A lone histidine, in the company of a tyrosine and a glutamate, stands out in this site on a HEAT repeat domain-containing protein from Paenibacillus. Much of the remaining site is a helix rich in aliphatic side chains.

Target sequence: MRYLATTDSVLLRNVIAITLADLGDSEAVLLLIELLRNPKTKGNRGTLLYALEFFDVSTHVVMLVDLLDDTFEASRHSYQLISNVQDKISEAQKDICRQMIRRKLTDHKNKHKRDFLLESLELFT

The starting design is an 85-residue minibinder: MSKDEVTRVLEGVLRLADAGELNSVRFQAAMDLIYDNVTDPQDKELIRFIRGVWEQDPPMAVRLVLGAVKVYKYDAAMRRLRNGN

Here is the predicted structure of the unmutated complex.
């Protein structure tokens, strides 16, 4: 199962990832994180982020913040995942996440993305 | 065959499994029906993979069918949200 998640098929990878998550396999979290960090999944991350809802992702909040300016699907799932673990985020992590979001705001001129990033800062207050 | 029709055939496989009525003949018939009637290479590759798993581990192949149903339904829901925005 694990080596098959490295195939080039987006659909097959998503099905394997969801199936492993349903089984409660702890390696599914590591696989999902590796896939989310791979540039080849950019634009197709919504299903992978949806799969993470089955797990405690409080130790991966920095990666989730990095996805807040990704596609519409990815950003909204990432927001929801962070919100779900809001009580588990340390003050040190909140500082890091706020700095990341402010940096992203300097990079984007699109009003819709800027408004969402501003809203996302409230997750860390 | 649309993504929604693929989903319905796969759900039929899950219903047979739940009823204890799924066997190799019925499983392969469902996989052949989908494989022969989809044009997307990714759909064909998924079905070919699930058939391969069935030969070694039928319970795992059924779990993959469930995973596929979830992915197809998620993708359909996201298309509706994007089109509604």
């Amino acid at each position: 199962m694990r080596y098959l998640a490295t195939t080039d098929s987006v659909l097959l990878r998503n099905v394997i990832a969801i199936t492993l998550a349903d089984l409660g396999d702890s390696e599914a979290v590591l696989l999902l994180i590796e896939l989310l960090r791979n540039p080849k999944t950019k634009g197709n991350r919504g299903t992978l982020l949806y799969a993470l809802e089955f797990f405690d992702v409080s130790t991966h909040v920095v990666m989730l913040v990095d996805l807040l300016d990704d596609t519409f699907e990815a950003s909204r799932h990432s927001y929801q995942l962070i919100s779900n673990v809001q009580d588990k985020i340390s003050e040190a992590q909140k500082d890091i996440c706020r700095q990341m979001i402010r940096r992203k705001l300097t990079d984007h001129k699109n009003k819709h993305k800027r408004d969402f990033l501003l809203e996302s800062l409230e997750l860390f207050t | 065959m649309s993504k929604d029709e693929v989903t319905r055939v796969l759900e039929g496989v899950l219903r047979l499994a739940d009823a204890g009525e799924l066997n190799s003949v019925r499983f392969q018939a469902a996989m052949d029906l989908i494989y022969d009637n989809v044009t997307d290479p990714q759909d064909k590759e998924l079905i070919r993979f699930i058939r391969g798993v069935w030969e070694q581990d039928p319970p795992m192949a059924v779990r993959l069918v469930l995973g596929a149903v979830k992915v197809y339904k998620y993708d359909a829901a996201m298309r509706r949200l994007r089109n509604g925005n």

All structures and binding effects here come from computation, not experiment. Each mutant is built on, and compared with, the reference, meaning the best design so far.

## Positions 42 and 63

What do Q42M and R63K do to the binder? They are predicted to be tolerated. Met42 still touches target Leu11 but loses glutamine's hydrogen bonds to the target backbone, while Lys63 replaces arginine against target Leu23. The starting design remains the reference.

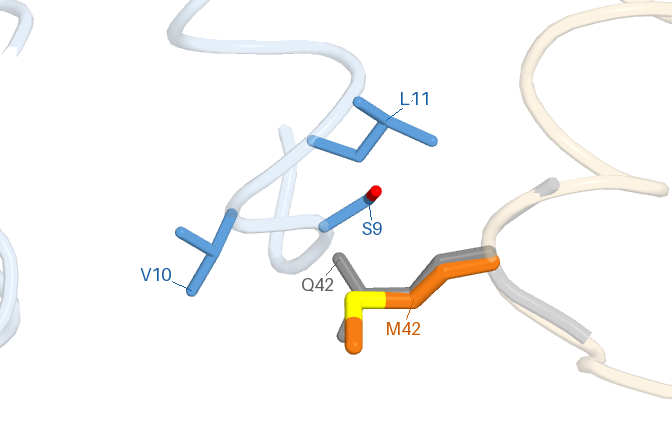
Q42M, with the old side chain gray, the new one orange, and target Ser9, Val10 and Leu11 blue. Dashes in these pictures mark polar contacts in a single prediction; only those that persist from model to model count as bonds in the text.

## Positions 67 and 78

How does G67T fare with M78Y? This mutant is predicted to bind more weakly. Thr67 hydrogen-bonds to target Thr19, but binder residues 68, 70 and 71 lose contacts, suggesting that threonine props the helices apart. Tyr78 also loses most of methionine's contact with target Glu73.

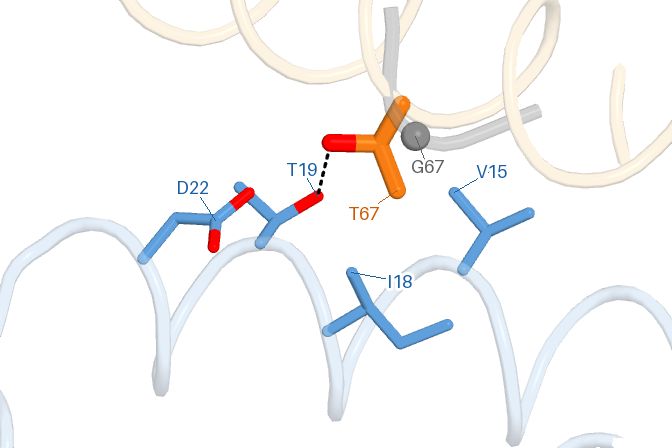
G67T beside target Val15, Ile18, Thr19 and Asp22.

## Positions 45, 64 and 68

What follows from E45S, L64Q and A68F? The predicted effect is negative. Ser45 lets go of target Leu12, Gln64 only grazes target Thr19, and Phe68, despite its size, makes less contact with target Val15 than alanine does.

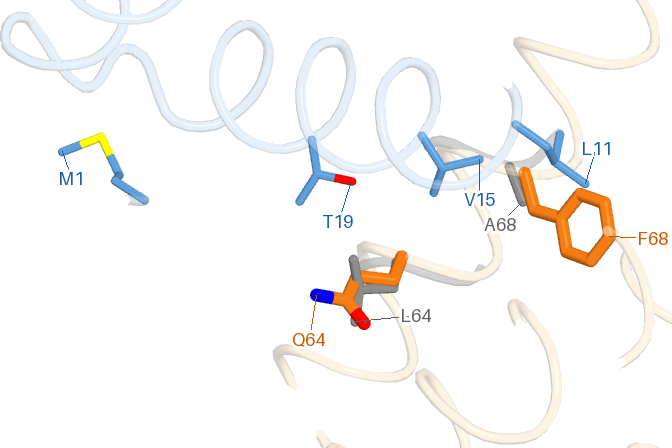
L64Q and A68F with target Met1, Leu11, Val15 and Thr19.

## Positions 63, 64 and 75

Do R63K, L64F and D75V make a difference? Predicted binding hardly changes. Lys63 stays on target Leu23, and Phe64 trades target Met1 for Ile16 while keeping Thr19. Binder Asp75 has little contact to lose.

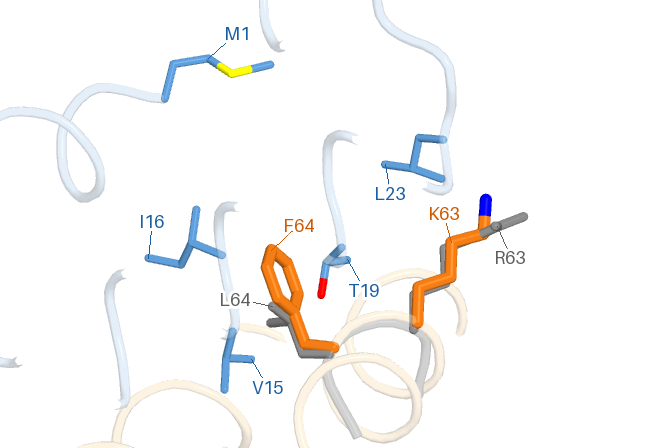
L64F and R63K near target Met1, Ile16, Thr19 and Leu23.

## Positions 46 and 49

What if L46F and F49Y enlarge two side chains on binder helix 3? The pair is predicted to be neutral. Both keep their target partners, and Tyr49 adds target Tyr3. Contacts lost by binder Gln42 and Tyr74 may offset that gain.

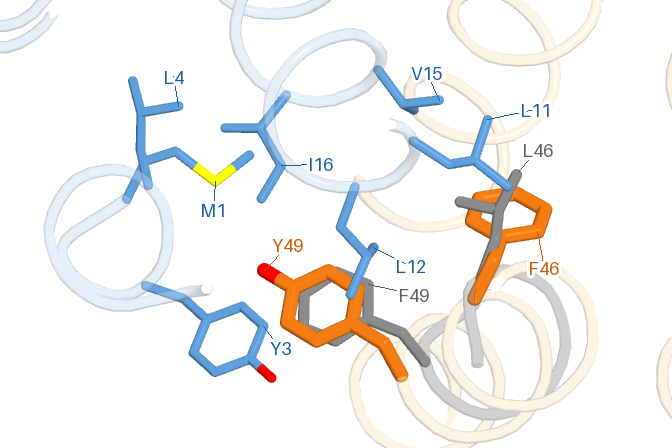
F49Y and L46F among target Tyr3, Leu11, Leu12, Val15 and Ile16.

## Positions 63 and 74

How do two leucines, R63L and Y74L, perform? They are predicted to be tolerated. Leu63 still meets target Leu23. Leu74 rests on target Thr47 and Tyr50 without tyrosine's hydrogen bonds to target Gly46 and His77, so those bonds may contribute little.

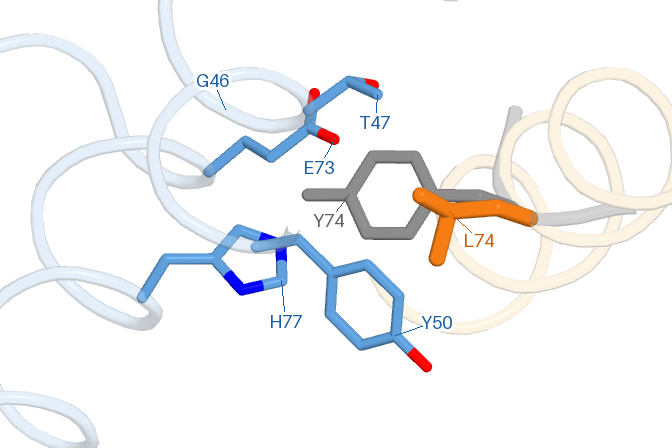
Y74L with target Gly46, Thr47, Tyr50 and His77.

## Positions 42 and 82

What comes of Q42E and R82A? Predicted binding stays level. Glu42 exchanges a hydrogen bond to target Val10 for one to Ser9. Ala82 gives up the salt bridge with target Glu73, which binder Tyr74 now hydrogen-bonds to, perhaps compensating.

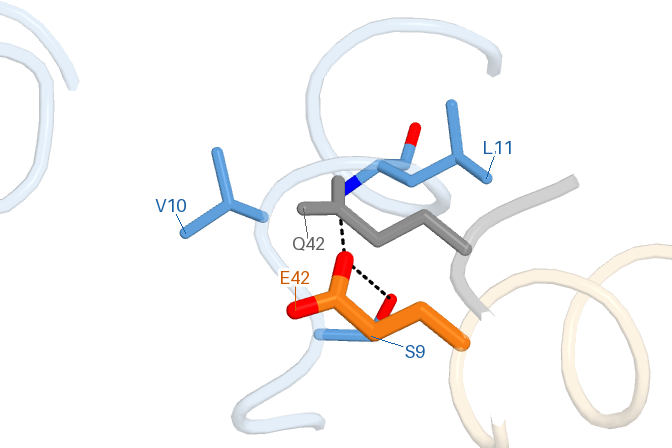
Q42E next to target Ser9, Val10 and Leu11.

## Positions 66 and 70

Do L66N and K70W shift the balance? The predicted effect is negligible. Trp70 keeps target Ile18 and reaches Tyr50, possibly making up for lysine's lost salt bridge with target Asp22. Binder position 66 stays peripheral.

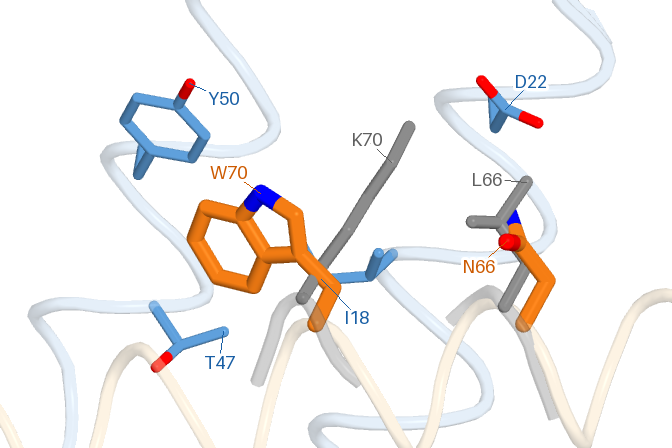
K70W and L66N with target Ile18, Asp22 and Tyr50.

## Positions 49, 66 and 67

What about F49H, L66I and G67V? Together they are predicted to be damaging. His49 retains phenylalanine's partners, and Ile66 lies off the interface. Val67 presses on target Val15, Ile18 and Thr19, but its binder neighbours lose the same contacts as with threonine, again suggesting crowding.

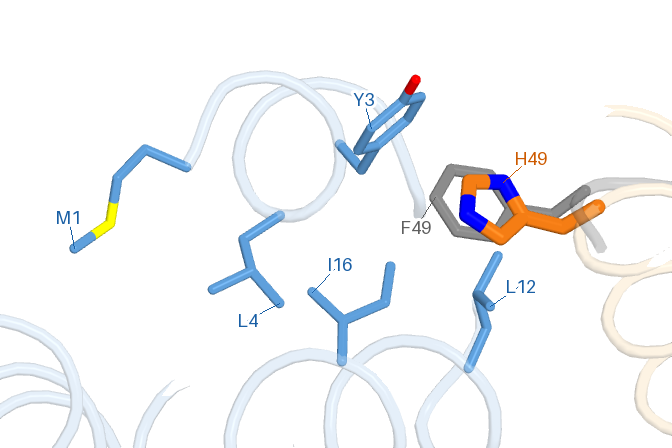
F49H among target Tyr3, Leu12 and Ile16.

## Positions 50, 66 and 85

Does binding respond to I50F, L66R and N85Q? It is predicted to stay much the same. Phe50 merely brushes target Val15 and the other two make no lasting contact, which fits their marginal role before mutation.

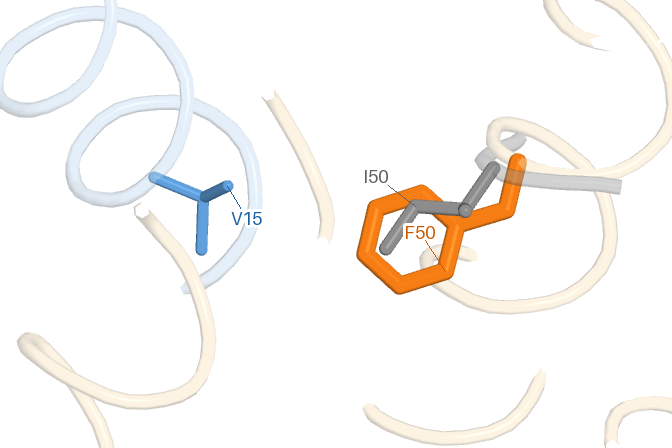
I50F with target Val15.

## Positions 45, 64 and 74

Where do E45D, L64E and Y74F lead? The mutant is predicted to bind far more weakly. The original residues touch target Leu12, Thr19 and His77, respectively, but the new complex cannot be modelled reliably, so contacts cannot explain the loss.

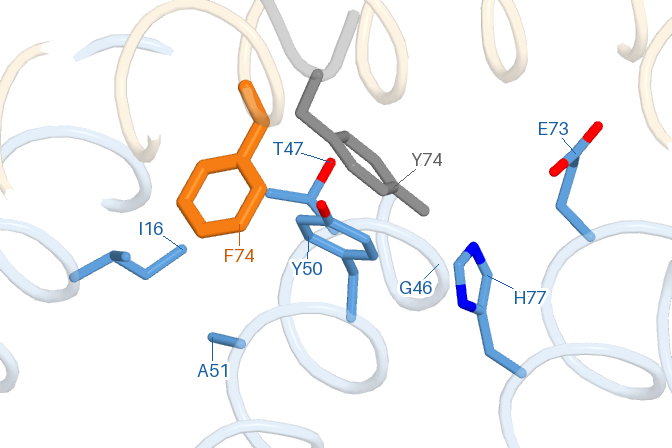
Y74F with target Thr47, Tyr50, Glu73 and His77.

## Positions 71 and 74

What happens when V71E and Y74R add charges to binder helix 4? The mutant is predicted to bind more tightly and becomes the reference. Where valine only packs, Glu71 hydrogen-bonds to target Asn14 and Thr47. Arg74 keeps a hydrogen bond to target His77, adds one to Thr47 and forms a salt bridge with Glu73. This polar patch seems to suit charged partners, though neither mutation is tested alone.

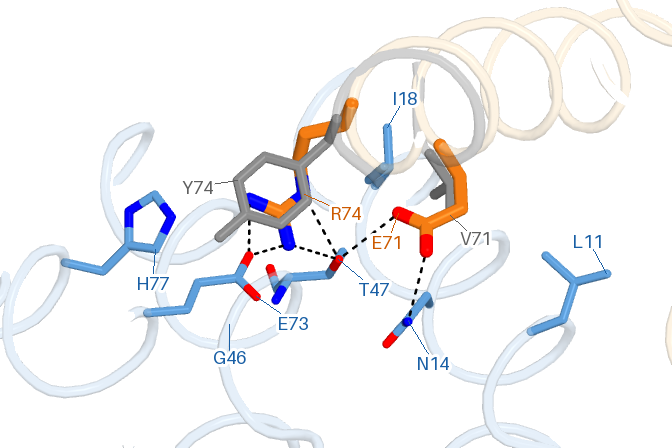
Y74R and V71E facing target Asn14, Thr47, Glu73 and His77.

## Positions 46 and 78

How does this reference take L46Y and M78H? The predicted effect is strongly negative. Tyr46 loses leucine's close fit against target Leu11 and Val15, and His78 scarcely reaches target Glu73. Since phenylalanine at 46 is tolerated earlier, the hydroxyl may be unwelcome on this nonpolar surface, but His78 could also be responsible.

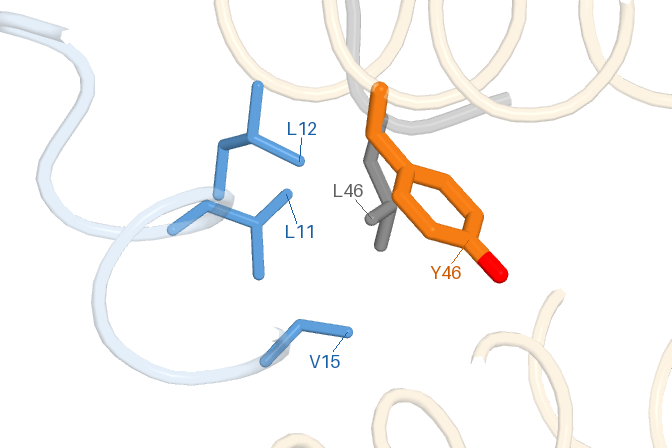
L46Y beside target Leu11, Leu12 and Val15.

## Positions 64 and 67

What is the result of L64I with G67L? Much weaker binding is predicted. Ile64 largely slips off target Thr19. Leu67 reaches target Ile18 and Asp22 and appears to displace binder Lys70, which loses both its packing and its salt bridge there.

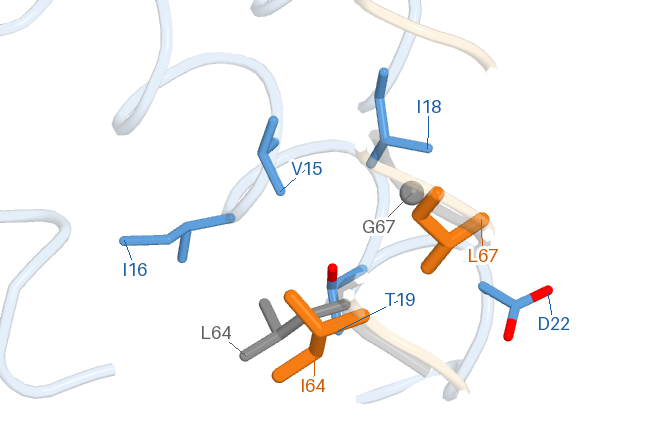
G67L and L64I with target Val15, Ile18, Thr19 and Asp22.

## Positions 71, 74 and 82

How do E71D, R74H and R82M compare? They are predicted to be damaging. Asp71 lacks glutamate's hydrogen bonds to target Asn14 and Thr47, probably because it is shorter. His74 hydrogen-bonds to target Glu73, but both arginine salt bridges to that residue disappear, and Met82 settles on target Phe72.

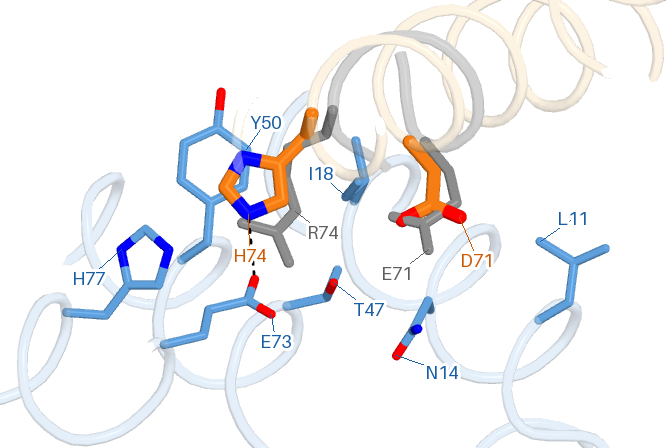
E71D and R74H near target Asn14, Thr47, Glu73 and His77.

## Positions 10, 67 and 75

What do L10F, G67A and D75R bring? The predicted effect is positive, and all three are carried forward. Ala67 nestles against target Val15, Ile18 and Thr19, which glycine hardly reaches. Phe10 makes no stable target contact and Arg75 only glancing ones, so the added methyl group is the likeliest cause, though it is not isolated.

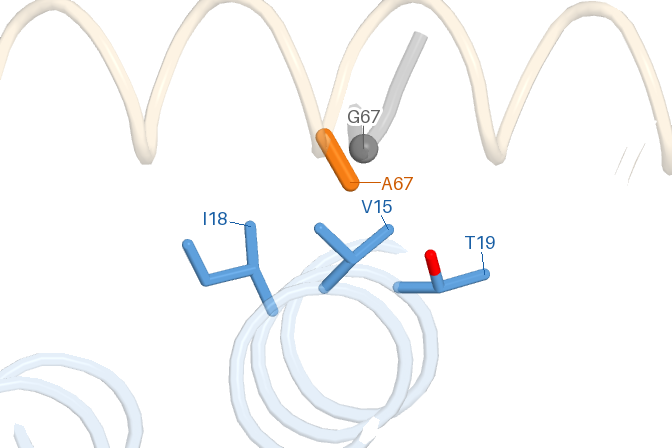
G67A with target Val15, Ile18 and Thr19.

## Positions 64 and 68

And L64D with A68I? The pair is predicted to be advantageous and joins the reference. Asp64 replaces leucine's packing on target Thr19 with a hydrogen bond, while Ile68 offers target Val15 a larger nonpolar side chain than alanine. Either or both could account for the gain.

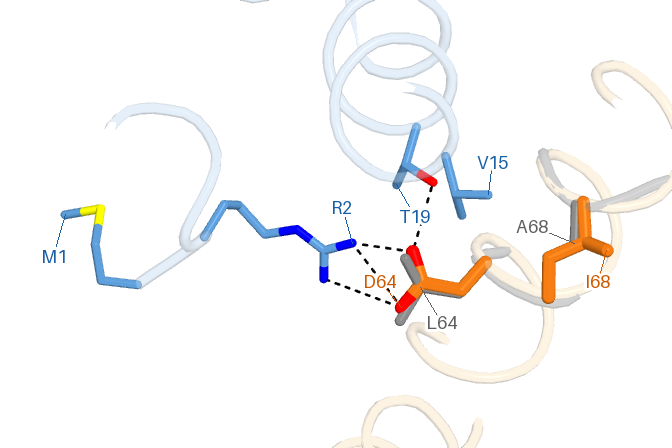
L64D and A68I near target Met1, Arg2, Val15 and Thr19.

## Positions 71 and 74 again

What if E71V and R74Y restore the starting residues? The mutant is predicted to bind far more weakly. Val71 cannot hydrogen-bond to target Asn14 or Thr47, and Tyr74 replaces the salt bridge to target Glu73 with a hydrogen bond. Binder Met78, Leu81 and Arg82 also lose contacts, suggesting that the charged pair helps seat the end of the helix.

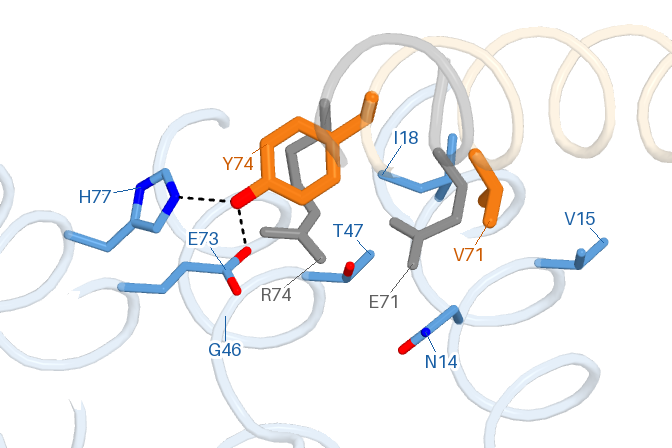
R74Y and E71V with target Asn14, Thr47, Glu73 and His77.

## What this target wants

The best design carries L10F, L64D, G67A, A68I, V71E, Y74R and D75R. Its interface is modelled with confidence, and it is predicted to bind far more tightly than the starting design.

Its sequence is: MSKDEVTRVFEGVLRLADAGELNSVRFQAAMDLIYDNVTDPQDKELIRFIRGVWEQDPPMAVRDVLAIVKEYKRRAAMRRLRNGN

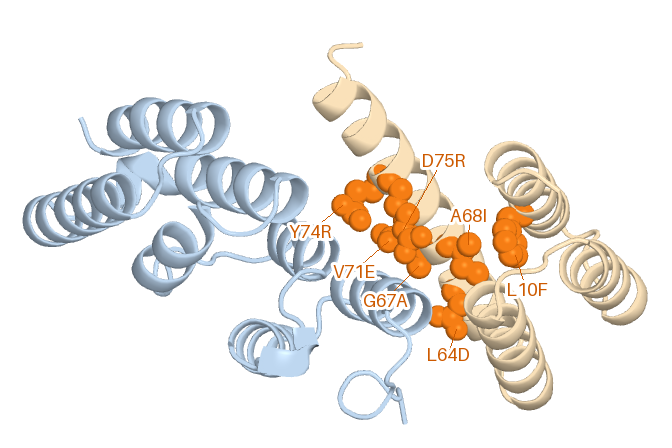
The final complex, with the target pale blue, the binder pale orange and the mutated side chains as orange spheres.

The predictions favor a binder whose helix 4 matches two kinds of surface. The polar patch of target Asn14, Thr47, Glu73 and His77 prefers long, charged side chains: glutamate at binder position 71 and arginine at 74. Along target Val15, Ile18 and Thr19, the favored binder has a small alanine at 67, isoleucine at 68 and a hydrogen-bonding aspartate at 64, with Lys70 pairing with target Asp22. On binder helix 3, nonpolar Leu46 and Phe49 cover target Leu11, Leu12, Val15 and Ile16.

The predictions disfavor threonine, valine or leucine at binder position 67, shortening or reverting the pair at 71 and 74, tyrosine at 46, and aromatic replacements for Met78, although each is seen only alongside other mutations. Binder positions 42 and 63 appear more forgiving.